# Fitting a helical minibinder to a cadherin domain of Fat 4

A surface built from β-strands and loops poses a mixed chemical problem. Nonpolar side chains lie beside charges and exposed backbone groups, and a binder must cover the former without leaving the latter short of partners. Here the surface belongs to a cadherin domain of human protocadherin Fat 4, and the binder is a helical protein of 78 residues.

Target sequence: PDPSIVVTFKEDSSSGRQVILDTATDSDIGSNGVDHRSYRIIRGNEAGRFRLDITLNPSGEGAFLHLVSKGGLDREVTPQYQLLVEVEDKGEPKRRGYLQVNVTVQDINDNPPVF

Starting binder: SDRLLRYIAIRAMNTAIRYPEMADEVGRIILMIAEYYRRRGNVKRGLFYIRVIIKFRKLSPELYNEAMRRVRLYEREQ

Predicted complex (target, then binder):
């Protein structure tokens, strides 16, 4: 089965808030490696509320994937999103991997976790 | 393991994004992960973890400055 994760955004009309996703690592991809520039949201973002951003390792040794809010998150309108993220390897033919990202929209006043 | 430490770092960074008052605690966790890799001879992976902190400099200028000092220190070891 495809991996899935749950992430939380505060309801917020601002853009730019983000969450770093736990994605496939270099060790999970065969000899061709992950094409870290191929990540895209292919399902669940019909309202255009999210985009992806990448922090690449300058040495080529991996990446962090960011899910970025474009604003307008309103728990009373849409409390949850089910986004499907696709990535390709560098092979020919290209092989594809998928990550289900379940977004929960919460009200703005949360307490911090205890470490 | 590499997979576990990456998971810890992601959860820690997301905590600091959601709760900025915890940025110093999270920063220490990320820097400890970077130092773990440096001690094992993988300075490049250590630098990777430090540099991801730099992307979040608006959360804590003090954390950014410490991360920059660490980058300079690690780069001298290459």
């Amino acid at each position: 089965p495809d991996p899935s994760i749950v992430v939380t955004f505060k309801e917020d009309s601002s853009s730019g808030r983000q969450v770093i996703l736990d994605t496939a690592t270099d060790s999970d991809i065969g000899s061709n490696g992950v094409d870290h520039r191929s990540y895209r949201i292919i399902r669940g973002n019909e309202a255009g509320r999210f985009r992806l951003d990448i922090t690449l390792n300058p040495s080529g040794e991996g990446a962090f994937l960011h899910l970025v809010s474009k604003g307008g998150l309103d728990r009373e309108v849409t409390p949850q999103y089910q986004l499907l993220v696709e990535v390709e390897d560098k092979g020919e033919p290209k092989r594809r991997g998928y990550l289900q990202v379940n977004v929960t929209v919460q009200d703005i006043n949360d307490n911090p976790p205890v470490f | 393991s590499d997979r576990l430490l990456r998971y810890i770092a992601i959860r820690a960074m997301n905590t600091a994004i959601r709760y900025p008052e915890m940025a110093d605690e999270v920063g220490r966790i990320i820097l400890m992960i970077a130092e773990y890799y440096r001690r094992r001879g993988n300075v490049k992976r250590g630098l990777f973890y430090i540099r991801v902190i730099i992307k979040f400099r608006k959360l804590s200028p003090e954390l950014y400055n410490e991360a920059m000092r660490r980058v300079r220190l690690y780069e001298r070891e290459q």

All structures and binding outcomes here are computational estimates, and none has been measured. Each variant is made from the best design so far, the incumbent, and compared with it. Residues belong to the binder unless assigned to the target.

## The rim and the helix 3 face

The R3V, V26A variant is predicted to bind about as tightly as the starting design, which remains the incumbent. In helix 1, valine gives up the salt bridge from R3 to target D28, while position 26 in helix 2 only grazes target F115 either way. The binder shifts, and R6 trades its earlier contacts for a salt bridge to target D22, which may offset the loss.

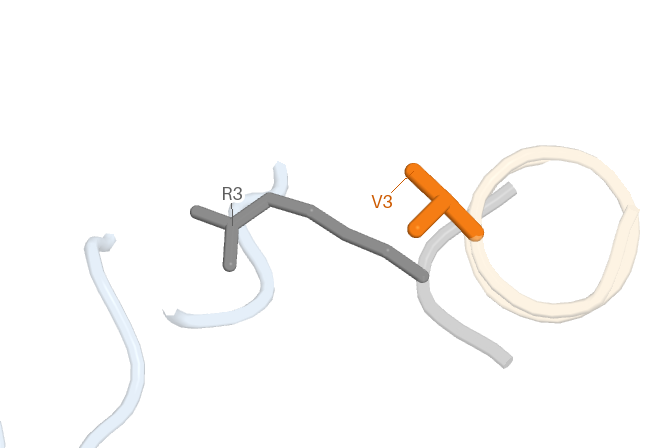
R3V, with the old binder laid onto the new pose, the old side chain gray and the new orange; target residues, blue in other close-ups, are too distant to be drawn. Here and below, any dashes link polar atoms that lie close in one sampled model; the text goes by what most predictions agree on, which may be fewer bonds.

Compared with the incumbent, the binder carrying F48H shows a predicted loss of affinity. F48, in helix 3, lies against target N57, G62, A63 and F64. Histidine is smaller and more polar and probably fills this site poorly, although the variant cannot be placed reliably on the target.

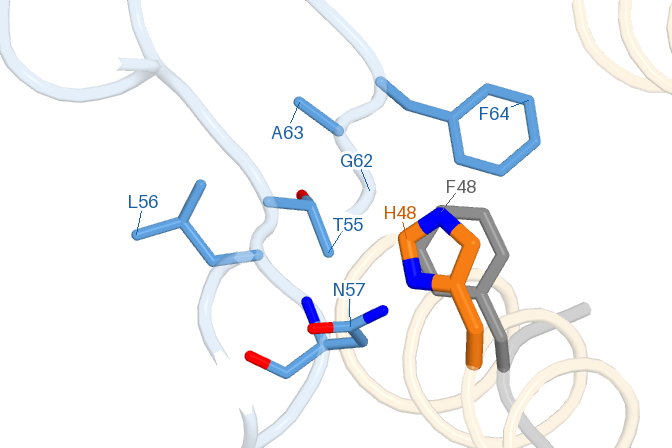
F48H among target T55, L56, N57, G62, A63 and F64.

With I29F, modelled binding stays about the same, and the mutation is not kept. I29, in helix 2, merely brushes target F115, and phenylalanine finds no lasting contact. Elsewhere, loop residue F56 loses its packing against target I20 and H66, at no evident cost.

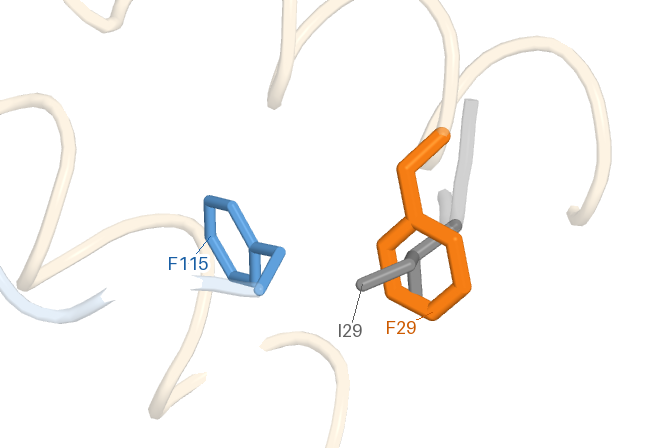
I29F with target F115.

The K55H variant is expected to bind less avidly than the incumbent. K55 reaches from helix 3 to form a hydrogen bond with target T55. The variant's pose is uncertain, but the shorter, mostly neutral histidine may lack the reach or charge that suits this spot.

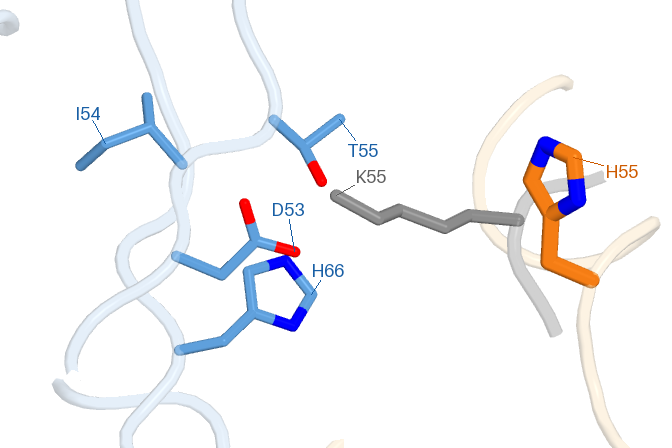
K55H laid onto the earlier design's pose, with target D53, I54, T55 and H66.

The V52F variant is predicted to bind less tightly than the incumbent. V52, also in helix 3, rests against target F64. No dependable pose emerges for the variant, and a plausible reading is that a phenyl ring crowds a space that fits valine.

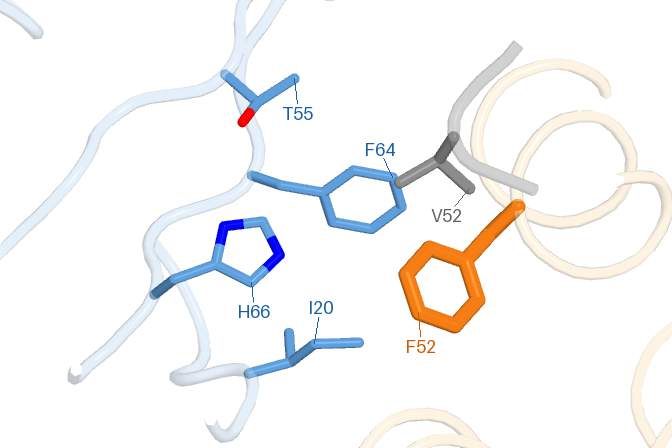
V52F with target I20, T55, F64 and H66.

## Helix 1 along the target's strands

Relative to the incumbent, Y7R brings a computed gain in affinity and is carried forward. Tyrosine makes only glancing contact with target D22, whereas arginine forms a salt bridge with it. A flexible, positive side chain appears to suit this acidic loop residue better than a neutral ring.

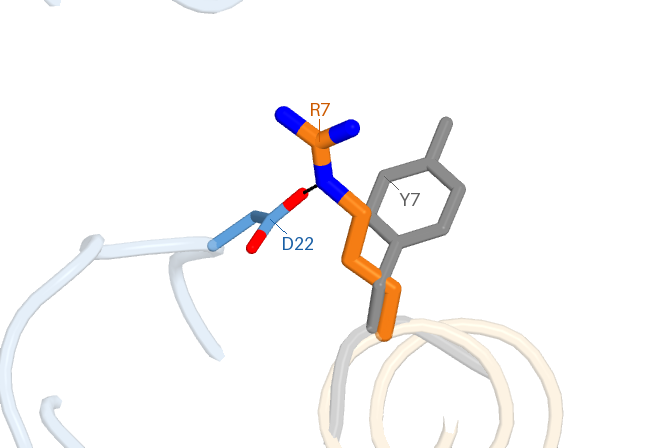
Y7R beside target D22.

With I17F, predicted binding is far better, and this variant becomes the incumbent. In the preceding design, I17 only skims target Q18 and V19, but phenylalanine packs against target Q18, I20 and H66, apparently spanning a patch that isoleucine cannot cover. The binder also shifts, bringing K44 onto target P58 and S59 and V52 onto target T55, so part of the benefit may arise in helix 3.

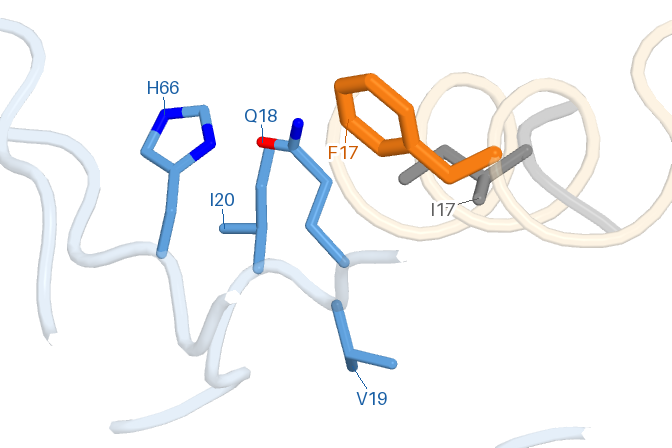
I17F with target Q18, V19, I20 and H66.

The N14Y variant is expected to bind far less avidly than the incumbent. N14 lies against target V19 and I20 and forms a hydrogen bond with the latter's backbone. A compact amide is well shaped to meet a strand's backbone, and tyrosine is probably too bulky to take its place, though the variant has no trustworthy pose to confirm this.

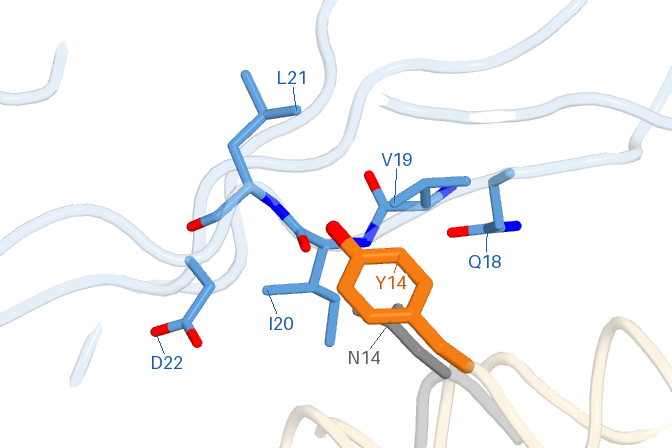
N14Y laid onto the earlier design's pose, with target Q18, V19, I20, L21 and D22.

The R7K variant is predicted to bind about as tightly as the incumbent, so arginine stays. In the incumbent's current pose R7 only just reaches target D22, while lysine makes a salt bridge to it. The tie suggests that either positive side chain serves here.

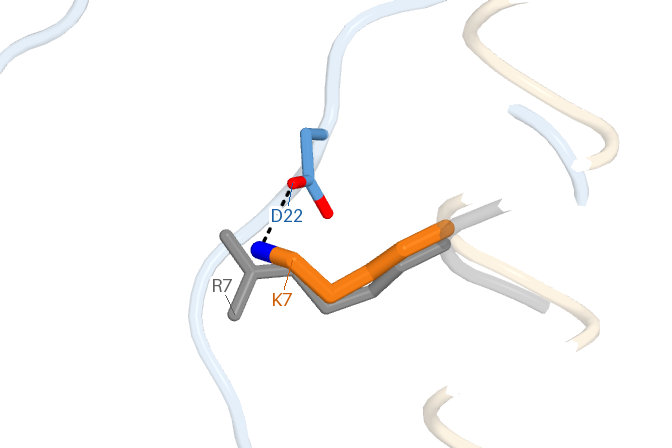
R7K beside target D22.

## The surface around target I20 and F64

Compared with the incumbent, the binder carrying M13L shows a modelled loss of affinity. Both side chains pack from helix 1 against target I20 and F64, but in the variant F17 loses touch with target H66, and K44 with target P58. Branched leucine may seat the binder less well than flexible methionine does.

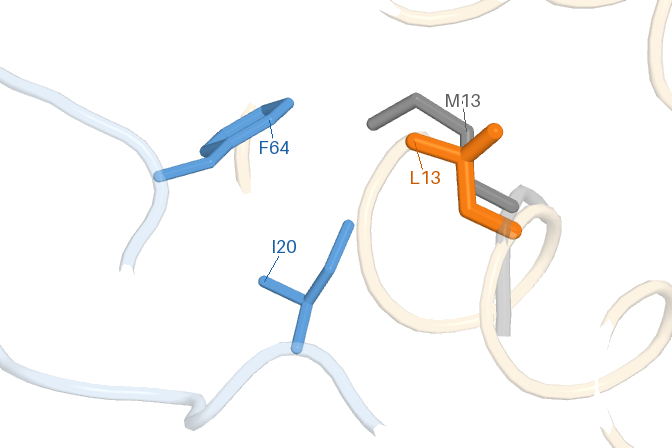
M13L with target I20 and F64.

With R6A, computed binding is far worse. R6, in helix 1, donates a hydrogen bond to the backbone of target A63 and leans on target F64. Alanine keeps neither contact, and K44 also parts from target P58. Arginine seems to contribute twice, through its polar tip and through the packing surface of its long side chain.

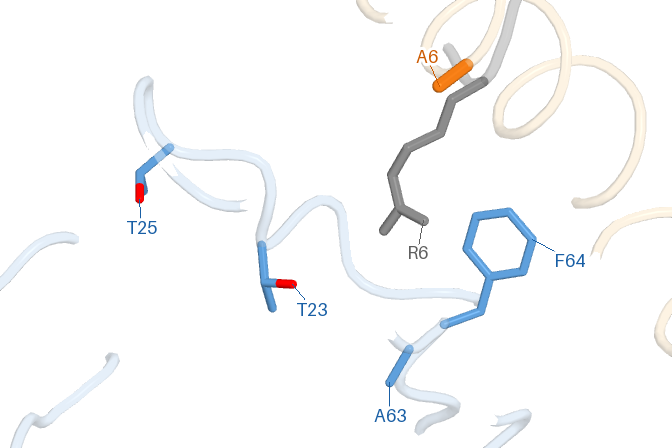
R6A with target T23, T25, A63 and F64.

The I10N variant is expected to bind far less avidly than the incumbent. I10, a helical turn beyond R6, nestles against target I20, D22 and F64. The variant's placement is unresolved, but burying an amide among largely nonpolar neighbours would probably cost hydrogen bonds to water without replacing them.

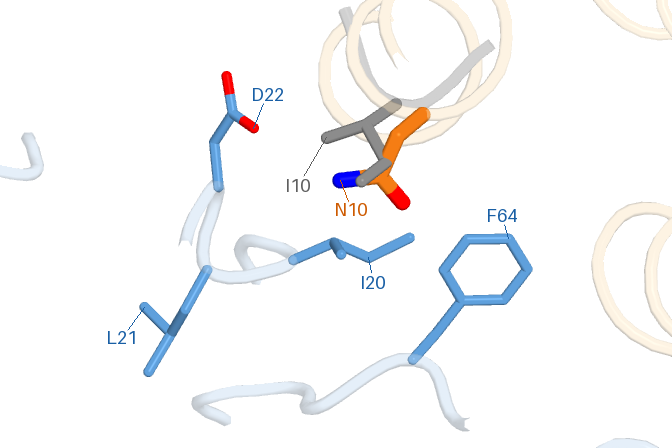
I10N laid onto the earlier design's pose, with target I20, L21, D22 and F64.

The V52A variant is predicted to bind far less tightly than the incumbent. Valine touches target T55 and F64, whereas alanine retains only the latter. K55 loses a salt bridge to target D53, and K44 exchanges packing on target P58 for a backbone hydrogen bond with target N57. Taken with V52F, this suggests a site that needs an intermediate size.

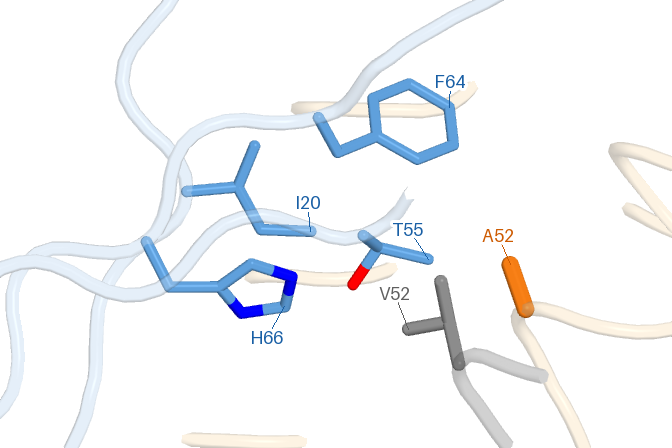
V52A with target I20, T55, F64 and H66.

Relative to the incumbent, the binder carrying N14I and F48W shows a large predicted loss of affinity. Isoleucine cannot reproduce the hydrogen bond from N14 to the backbone of target I20, and tryptophan may overfill the site of F48, lined by target T55 to N57 and G62 to F64. No reliable pose is available, and the loss cannot be assigned to either mutation alone.

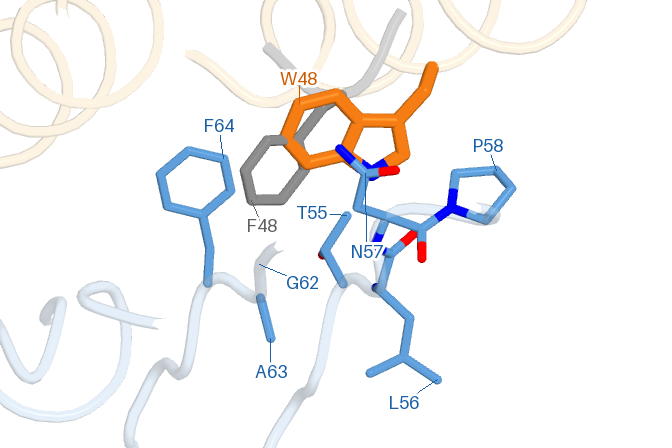
F48W among target T55, L56, N57, P58, G62, A63 and F64.

With M13I, modelled binding is far worse. Isoleucine still meets target I20 and F64, but K44 leaves target S59 and K55 loses its salt bridge to target D53. As with leucine, branching may disturb the fit, although the contacts do not fully explain so large a loss.

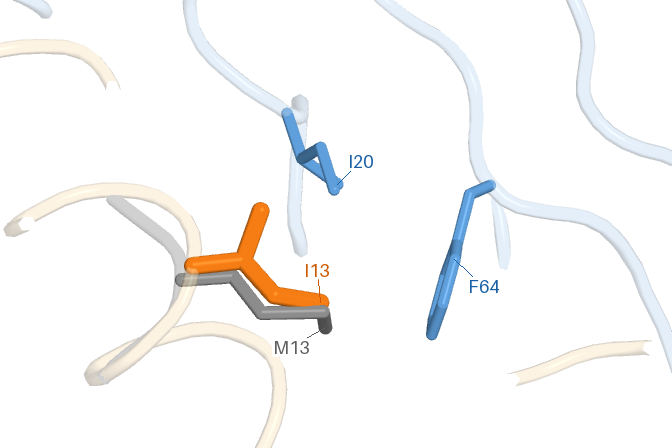
M13I with target I20 and F64.

## Charged side chains on the flanks

The R6E variant is expected to bind far less avidly than the incumbent. Glutamate cannot donate arginine's hydrogen bond to the backbone of target A63, and it offers less surface to target F64. The pose is in doubt, and while acidic target residues might repel the new charge, R6A indicates that removing arginine is costly in itself.

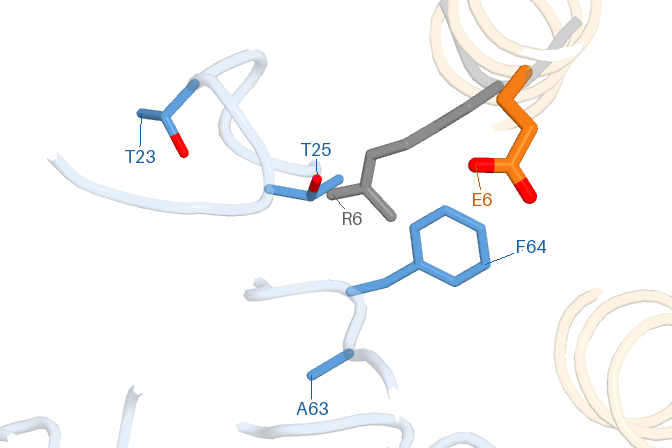
R6E laid onto the earlier design's pose, with target T23, T25, A63 and F64.

The R18L, R45N variant is predicted to bind more tightly than the incumbent and replaces it. In helix 1, R18 lies on target K10 and forms a hydrogen bond with target Q106, whereas leucine packs against target T8 and K10, perhaps relieving repulsion between positive charges. In helix 3, position 45 exchanges a salt bridge to target E61 for a hydrogen bond to target N57. Y19 also gains packing on target K10, R51 meets target T55, and R57 pairs with target D12. Neither mutation can be credited separately.

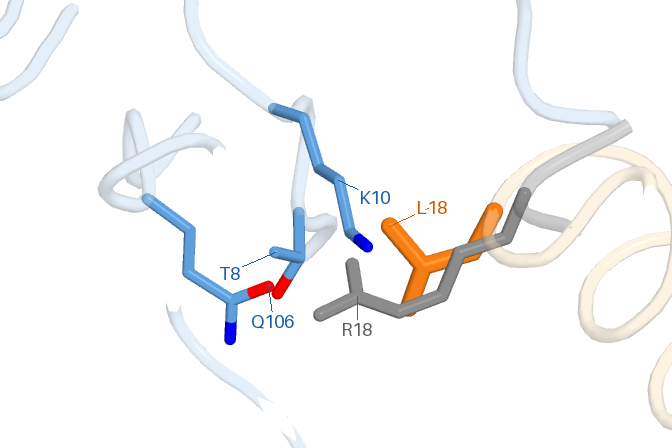
R18L with target T8, K10 and Q106.

## The interface as a whole

The best design overall carries Y7R, I17F, R18L and R45N. It is predicted to bind far better than the starting binder, with a confidently modelled interface.

Final binder: SDRLLRRIAIRAMNTAFLYPEMADEVGRIILMIAEYYRRRGNVKNGLFYIRVIIKFRKLSPELYNEAMRRVRLYEREQ

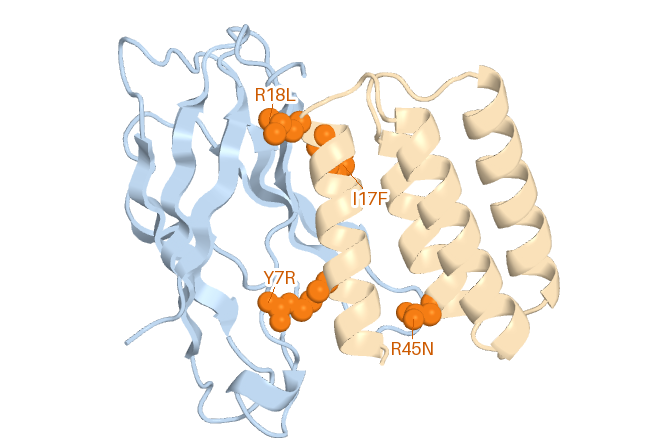
The final complex, with the target pale blue, the binder pale orange and the side chains that differ from the start as orange spheres.

The predictions favor a closely fitted nonpolar cover over target I20, F64 and their neighbours: isoleucine at binder position 10, unbranched methionine at 13, phenylalanine at 17 and 48, and valine at 52. Around it, they favor specific polar partners, with R6 and N14 bonding to the target's backbone, arginine or lysine at 7 facing target D22, and K55 reaching target D53 and T55. L18 and N45 are favored as a pair, while positions 3, 26 and 29 appear tolerant of the mutations tried.

They disfavor greater polarity at 10 or 48, branching at 13, a bulky ring at 14 or 52, alanine at 52, histidine at 55, and the loss of arginine at 6. On this surface, a side chain's size and shape appear to matter as much as its hydrophobicity.